# Reshaping a nanobody against an archaeal FAD synthase

We began with a nanobody that had no convincing predicted pose on its target, an archaeal FAD synthase. Every structure and outcome here was computed, and nothing was measured at the bench.

The target: MKTVMATGTFDIIHPGHGFFLEEARKLGGEDARLVVVLARDSTVRARKRTPIVGEKQRLEVVRMLKPVDEAYLGSETDMFEIVHRIKPDIIAIGPDQKFDVDELRDELRRRGLGCEVRRIEKYRDAELDSTCKIIKRIRSMEFDEDSLKNC

The starting nanobody: EVQLVESGGGLVQPGGSLRLSCAASGFTFSDYDMSWVRQAPGKGLEWIGRIYDSGNTNYNPSLESLVTISRDNSKNTLYLQMNSLRAEDTATYYCARNFGFGGLYGVNGIYYWGQGTTVTVSS

Predicted structure:
Amino acid sequence: MKTVMATGTFDIIHPGHGFFLEEARKLGGEDARLVVVLARDSTVRARKRTPIVGEKQRLEVVRMLKPVDEAYLGSETDMFEIVHRIKPDIIAIGPDQKFDVDELRDELRRRGLGCEVRRIEKYRDAELDSTCKIIKRIRSMEFDEDSLKNC
Amino acid sequence: EVQLVESGGGLVQPGGSLRLSCAASGFTFSDYDMSWVRQAPGKGLEWIGRIYDSGNTNYNPSLESLVTISRDNSKNTLYLQMNSLRAEDTATYYCARNFGFGGLYGVNGIYYWGQGTTVTVSS
Repeated sequence: MKTVMATGTFDIIHPGHGFFLEEARKLGGEDARLVVVLARDSTVRARKRTPIVGEKQRLEVVRMLKPVDEAYLGSETDMFEIVHRIKPDIIAIGPDQKFDVDELRDELRRRGLGCEVRRIEKYRDAELDSTCKIIKRIRSMEFDEDSLKNC
Repeated sequence: EVQLVESGGGLVQPGGSLRLSCAASGFTFSDYDMSWVRQAPGKGLEWIGRIYDSGNTNYNPSLESLVTISRDNSKNTLYLQMNSLRAEDTATYYCARNFGFGGLYGVNGIYYWGQGTTVTVSS
């Protein structure tokens, strides 16, 4: 059994998320265990913006996704803490993540973590394949006031 | 081949101000978070703060009122502005490059380090 760890924000779920997680699971073969580590609200806020969906709800949703065996919130201070706890065989990096894979691999080895690092190069094009695109679509749409009152 | 070269250190009187610079090469500077770290003589490393690729900053709470970190991506340069300097701010100051997921505090994660620039605060 190979444990694959994937990370991300997973704010407003879209098909790109599902595709990424399916590809990450495939890295572990037929007996794969996919563990997902979600970015904390504080981490996301520091880099870009406050997430639309809070971290506890994001975690609950990700746990329900078909490819996912387990999910956890990441560390607010040190990503290597959670890597040490999970002890994955493979860390899957998304195509848009700005890590240098070789540097991450070297640092993991320096810390005594013997996992592989693999970048998933494939991605699935979709009309709304990012939280930002979804937000922009919502802001550009006109809703009549009666439909919003029914919320 | 990552290189980080700090400059701007020297002798300064208490109450003075100083701006340190870090010239970066060997990587795409605008893609990386950067940090400043200092080490007083005979002491451990003290994290000063981080600036994200977005330009947002996060500081050691004990130093937040004394320092400002900035970056100029067009010049591949990181800056540390220090004000109201005290004798206890005497240290070697290091520029560091973060991993993307590095912690908000401390010296965790991989940093490529410069050789440091020494700041002495003395009458």

Residues are numbered sequentially along each chain, not by an antibody scheme.

## D31W

The first mutant replaced Asp31 in CDR1 with tryptophan. Predicted target engagement improved over the start, and the mutation was kept. A pose emerged with Trp31 against target Lys98 and Phe99, whose aliphatic stem and aromatic ring probably suited a broad indole.

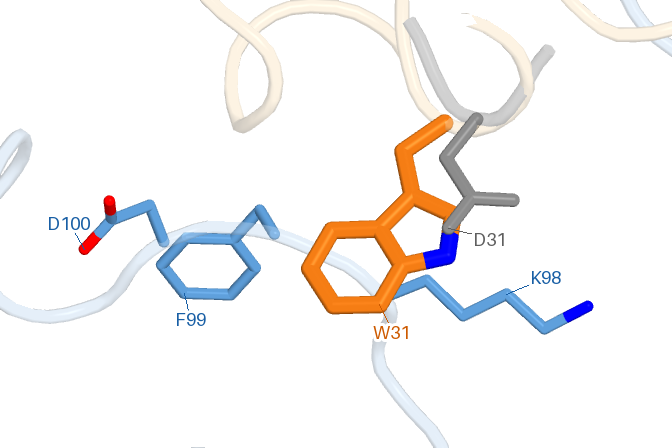
D31W beside target Lys98, Phe99 and Asp100, with the old side chain gray, the new one orange and the target blue. Throughout, dashed lines are the polar contacts of just the one model drawn; the text counts only contacts that most of the models share.

## D33Y and D53W

Asp33 in CDR1 and Asp53 in CDR2, both salt-bridged to target Arg47, became aromatics. Predicted affinity went sharply down against the best design so far. No reliable pose remained, perhaps through lost charge pairing, added bulk or both.

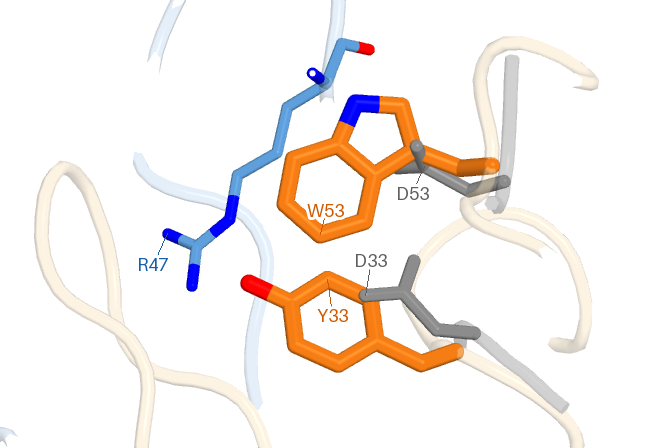
D33Y and D53W around target Arg47.

## W31D and Y105P

Here the binder's Trp31, which lay against target Lys98 and Phe99, reverted to aspartate. CDR3's Tyr105, which grazed target Thr43, Ser75 and Met79, became proline. In terms of predicted binding, this was a long step backward. The pose became uncertain, plausibly because the tryptophan was gone, though proline may also have strained the loop.

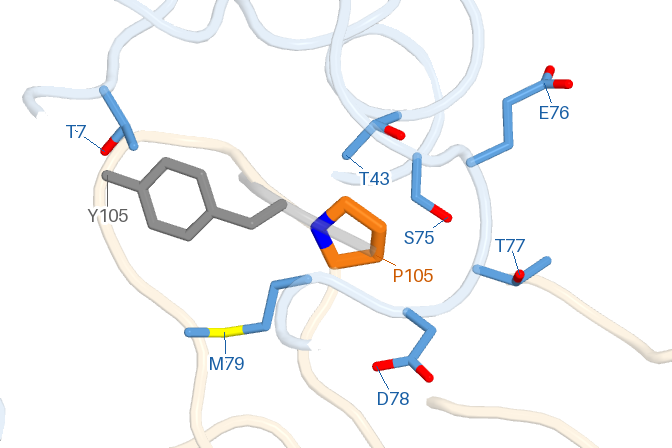
Y105P near target Thr43, Ser75 and Met79.

## R97L and F99L

Two CDR3 residues became leucine: Arg97, salt-bridged to target Glu103, and Phe99, resting against target Met79, Phe80, Glu103, Leu104 and Glu107. This was predicted to be a far poorer binder than the best design so far. It had no dependable pose, and this pair alone could not tell us which mutation was responsible.

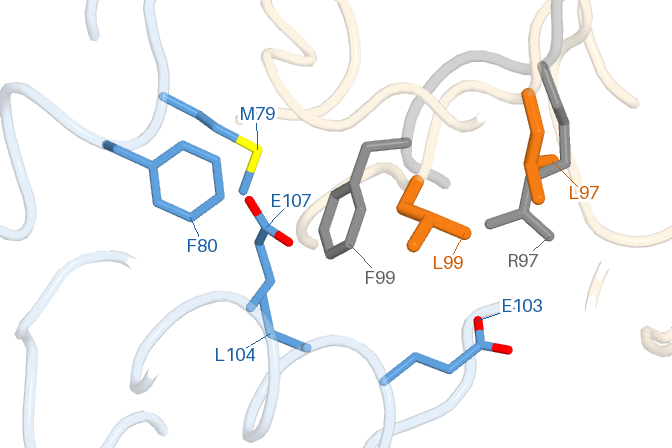
R97L and F99L among target Met79, Phe80, Glu103, Leu104 and Glu107.

## D53A

Next, the binder's Asp53, paired with target Arg47, was trimmed to alanine. The model suggested that recognition was essentially unaffected, and the mutation was not kept. Alanine made no lasting contact, so this salt bridge looked dispensable. The earlier double mutant therefore probably suffered from losing Asp33 or from aromatic bulk.

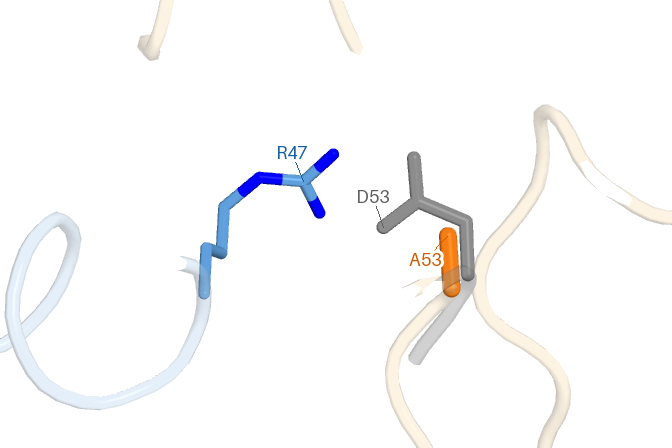
D53A beside target Arg47.

## F99L

Now the binder's Phe99, lying between the target's Met79–Phe80 stretch and its Glu103 helix, became leucine alone. This mutant's computed binding was stronger than that of the best design so far, and it was carried forward.

Leu99 let go of target Met79 but retained its other partners, while the binder's Tyr111 gained packing and Tyr112 a hydrogen bond with target Glu103. The smaller side chain may have let them settle closer. That also pointed to R97L as the earlier pair's problem.

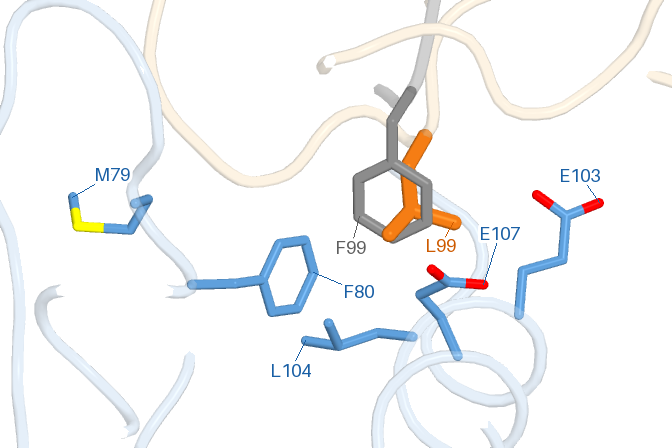
F99L against target Met79, Phe80, Glu103, Leu104 and Glu107.

## Y52R

Tyr52 in CDR2, which leaned on target Ala46 and Arg47, became arginine. Modelled engagement was greatly reduced relative to the best design so far. No clear pose survived, perhaps because a packing ring had given way to a positive charge beside another.

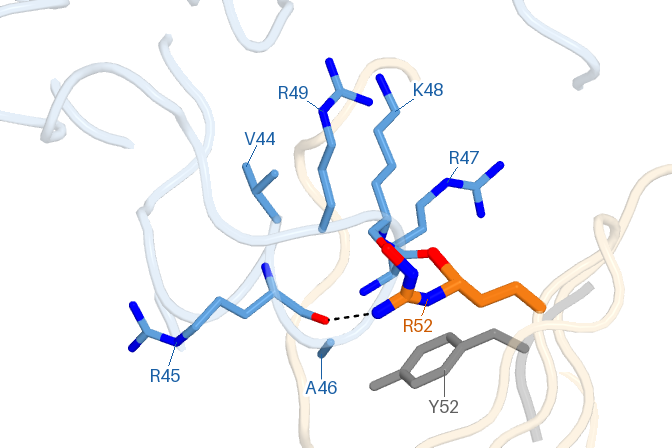
Y52R beside the target stretch from Val44 to Arg49.

## L104Y and Y105R

These mutations changed two lightly engaged CDR3 residues: Leu104 brushed target Thr43, Ala46 and Glu76, and Tyr105 brushed target Glu76, Thr77 and Met79. Predicted affinity fell far below the best design so far. The mutant had no trustworthy pose, a loss those faint contacts did not explain.

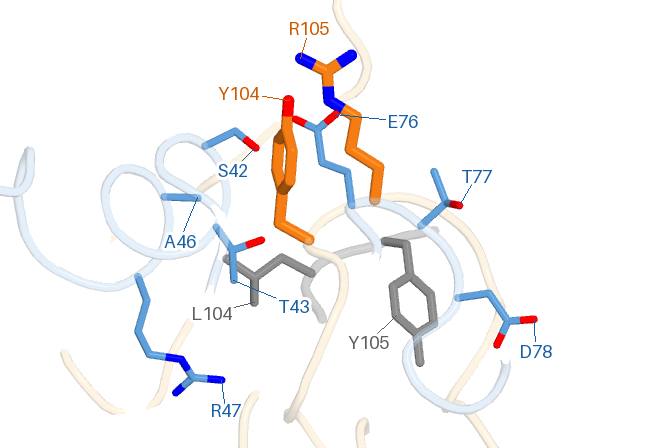
L104Y and Y105R near target Thr43, Ala46, Glu76 and Thr77.

## F101W and Y105E

CDR3's Phe101 sat in a hydrophobic pocket of target Met79, Phe80, Val83, Ile91, Ile93, Phe99 and Leu104. It became tryptophan, while Tyr105, skimming target Glu76, Thr77 and Met79, became glutamate. For predicted binding, this was an improvement on the best design so far, and both mutations stayed.

Trp101 occupied the same pocket, exchanging target Ile93 for Met5, and Glu105 rested on target Thr77. The larger ring may have filled the space better, though this mutant could not separate the two contributions.

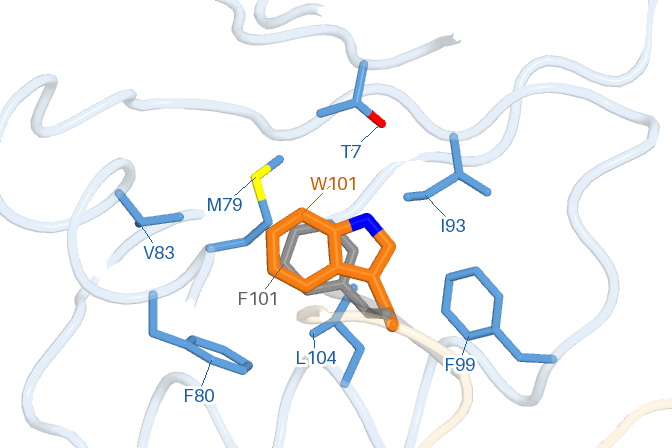
F101W among target Met79, Phe80, Val83, Ile93, Phe99 and Leu104.

## R97T

The binder's Arg97, still paired with target Glu103, became threonine. The prediction was a much poorer binder than the best design so far, without a settled pose. Short and neutral, threonine presumably could not replace the salt bridge.

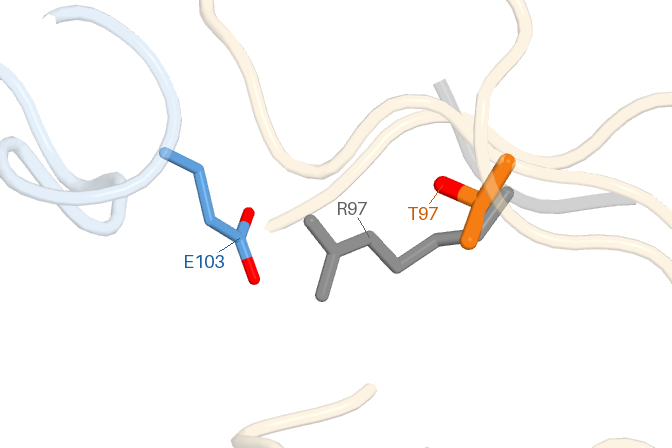
R97T laid onto the earlier design's pose, beside target Glu103.

## N108S

Asn108 in CDR3, which only grazed target Arg111, became serine. The model suggested no real change in recognition, and asparagine stayed. Serine found no steady partner, as one might expect at the interface's edge.

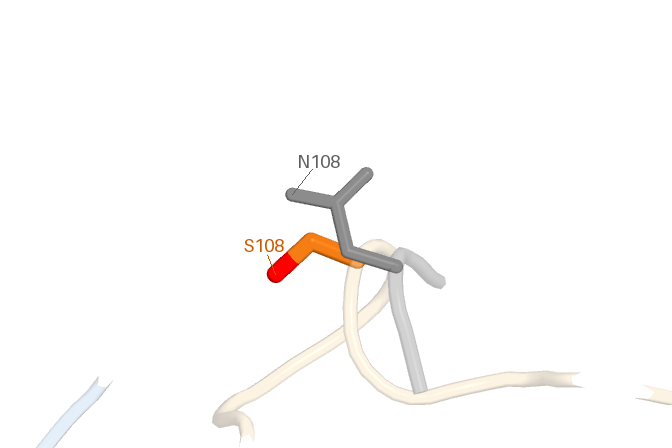
N108S, with no target residue near enough to draw.

## G100L and N108Q

This mutant enlarged the binder's Gly100 and Asn108, which lightly touched target Phe99 and Arg111, respectively. Its computed binding was far weaker than that of the best design so far.

Leu100 pressed against target Phe99, the binder's Leu104 reached target Thr77, and Gln108 held nothing steadily. However, binder Tyr32, Asn56 and Leu99 lost their packing against target Phe99, Arg47 and Leu104, respectively. The new leucine may have pushed its neighbours out of position.

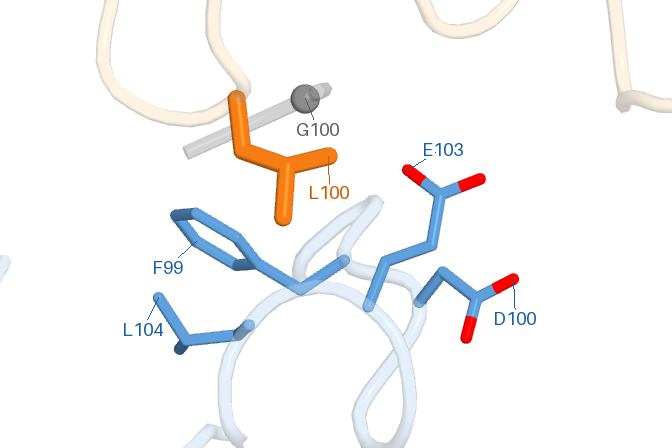
G100L near target Phe99, Asp100, Glu103 and Leu104.

## S54M and G100L

Gly100, beside target Phe99, again became leucine, while CDR2's Ser54, hydrogen-bonded to the backbone of target Arg47, became methionine. Predicted engagement was heavily reduced relative to the best design so far.

Leu100 again met target Phe99, and Met54 merely brushed target Arg47. Binder Tyr32 lost its hold on target Phe99 and Asp100, and binder Asn56 its hydrogen bond to Arg47. Crowding at position 100 was the shared suspect, although G100L was never tested alone.

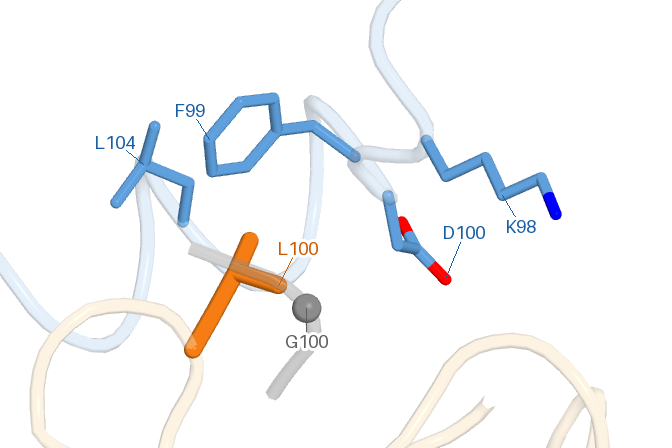
G100L near target Lys98, Phe99, Asp100 and Leu104.

## R97Y

Tyrosine then replaced the binder's Arg97, the partner of target Glu103. Expected affinity dropped steeply from the best design so far, and no firm pose remained. A large neutral residue did no better than a small one, suggesting that arginine's charge and reach mattered.

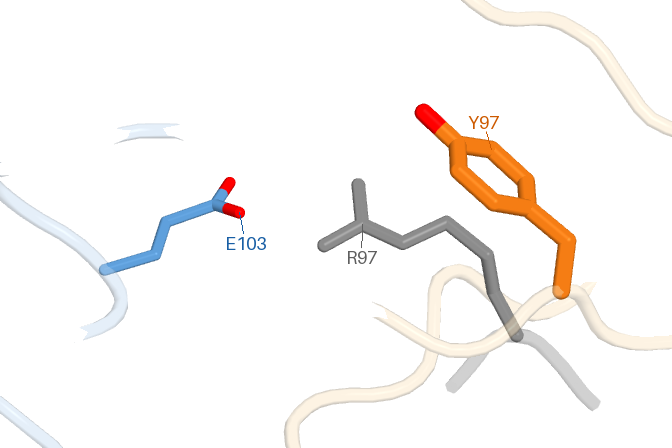
R97Y beside target Glu103.

## W101F

The binder's Trp101, in the pocket lined by target Met5, Phe80 and their neighbours, returned to phenylalanine. In terms of modelled binding, this was a step back from the best design so far.

The smaller ring retained target Met79, Phe80, Phe99 and Leu104 but lost Met5, Val83 and Ile91, and binder Asn56 released target Arg47. Because Glu105 stayed, this comparison isolated a benefit from tryptophan, probably fuller packing.

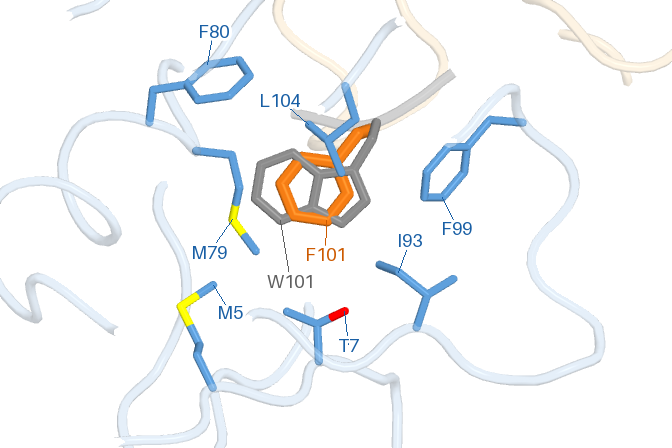
W101F among target Met5, Met79, Phe80, Phe99 and Leu104.

## G100S and E105K

The binder's Gly100, grazing target Phe99, became serine, and Glu105, against target Thr77, became lysine. This mutant's predicted binding was weaker than that of the best design so far.

Ser100 packed against target Phe99 and hydrogen-bonded to Glu103, Lys105 retained target Thr77, and binder Tyr111 gained target Glu107 and Arg110. Yet binder Tyr32 lost target Phe99 and Asp100, and Leu99 lost target Leu104. Even a small side chain at position 100 may have displaced Tyr32, though the charge reversal could also have contributed.

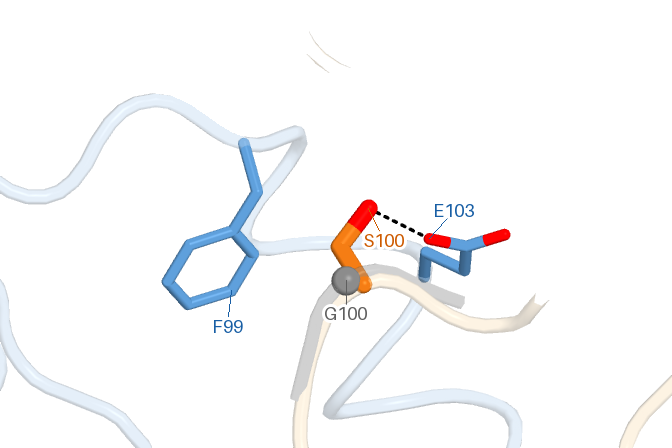
G100S beside target Phe99 and Glu103.

## D31W, F99L, F101W and Y105E together

The best design overall carried these four mutations. Its predicted binding was far better than the start's, with moderate confidence in the interface.

Its sequence: EVQLVESGGGLVQPGGSLRLSCAASGFTFSWYDMSWVRQAPGKGLEWIGRIYDSGNTNYNPSLESLVTISRDNSKNTLYLQMNSLRAEDTATYYCARNLGWGGLEGVNGIYYWGQGTTVTVSS

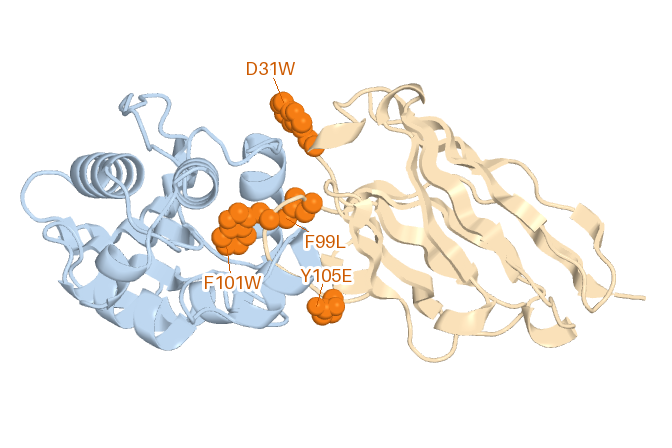
The final complex, with the target pale blue, the binder pale orange and side chains that differ from the start as orange spheres.

So what did this target want? The predictions favored a hydrophobic centre from CDR3, with tryptophan at 101 in the pocket around target Met79 and Phe80, and leucine at 99 against the neighbouring helix. In CDR1, they favored the aromatic Trp31 and Tyr32 against target Phe99.

Around that centre, they favored Arg97 paired with target Glu103, supported by the binder's Tyr111 and Tyr112. Target Arg47 was met by the binder's acidic Asp33, aromatic Tyr52 and hydrogen-bonding Ser54 and Asn56, whereas binder Asp53 and Asn108 tolerated smaller replacements.

They argued against neutral residues at 97, arginine at 52, aromatics at both 33 and 53 and, less certainly, anything larger than glycine at 100, where new contacts came at the expense of existing ones.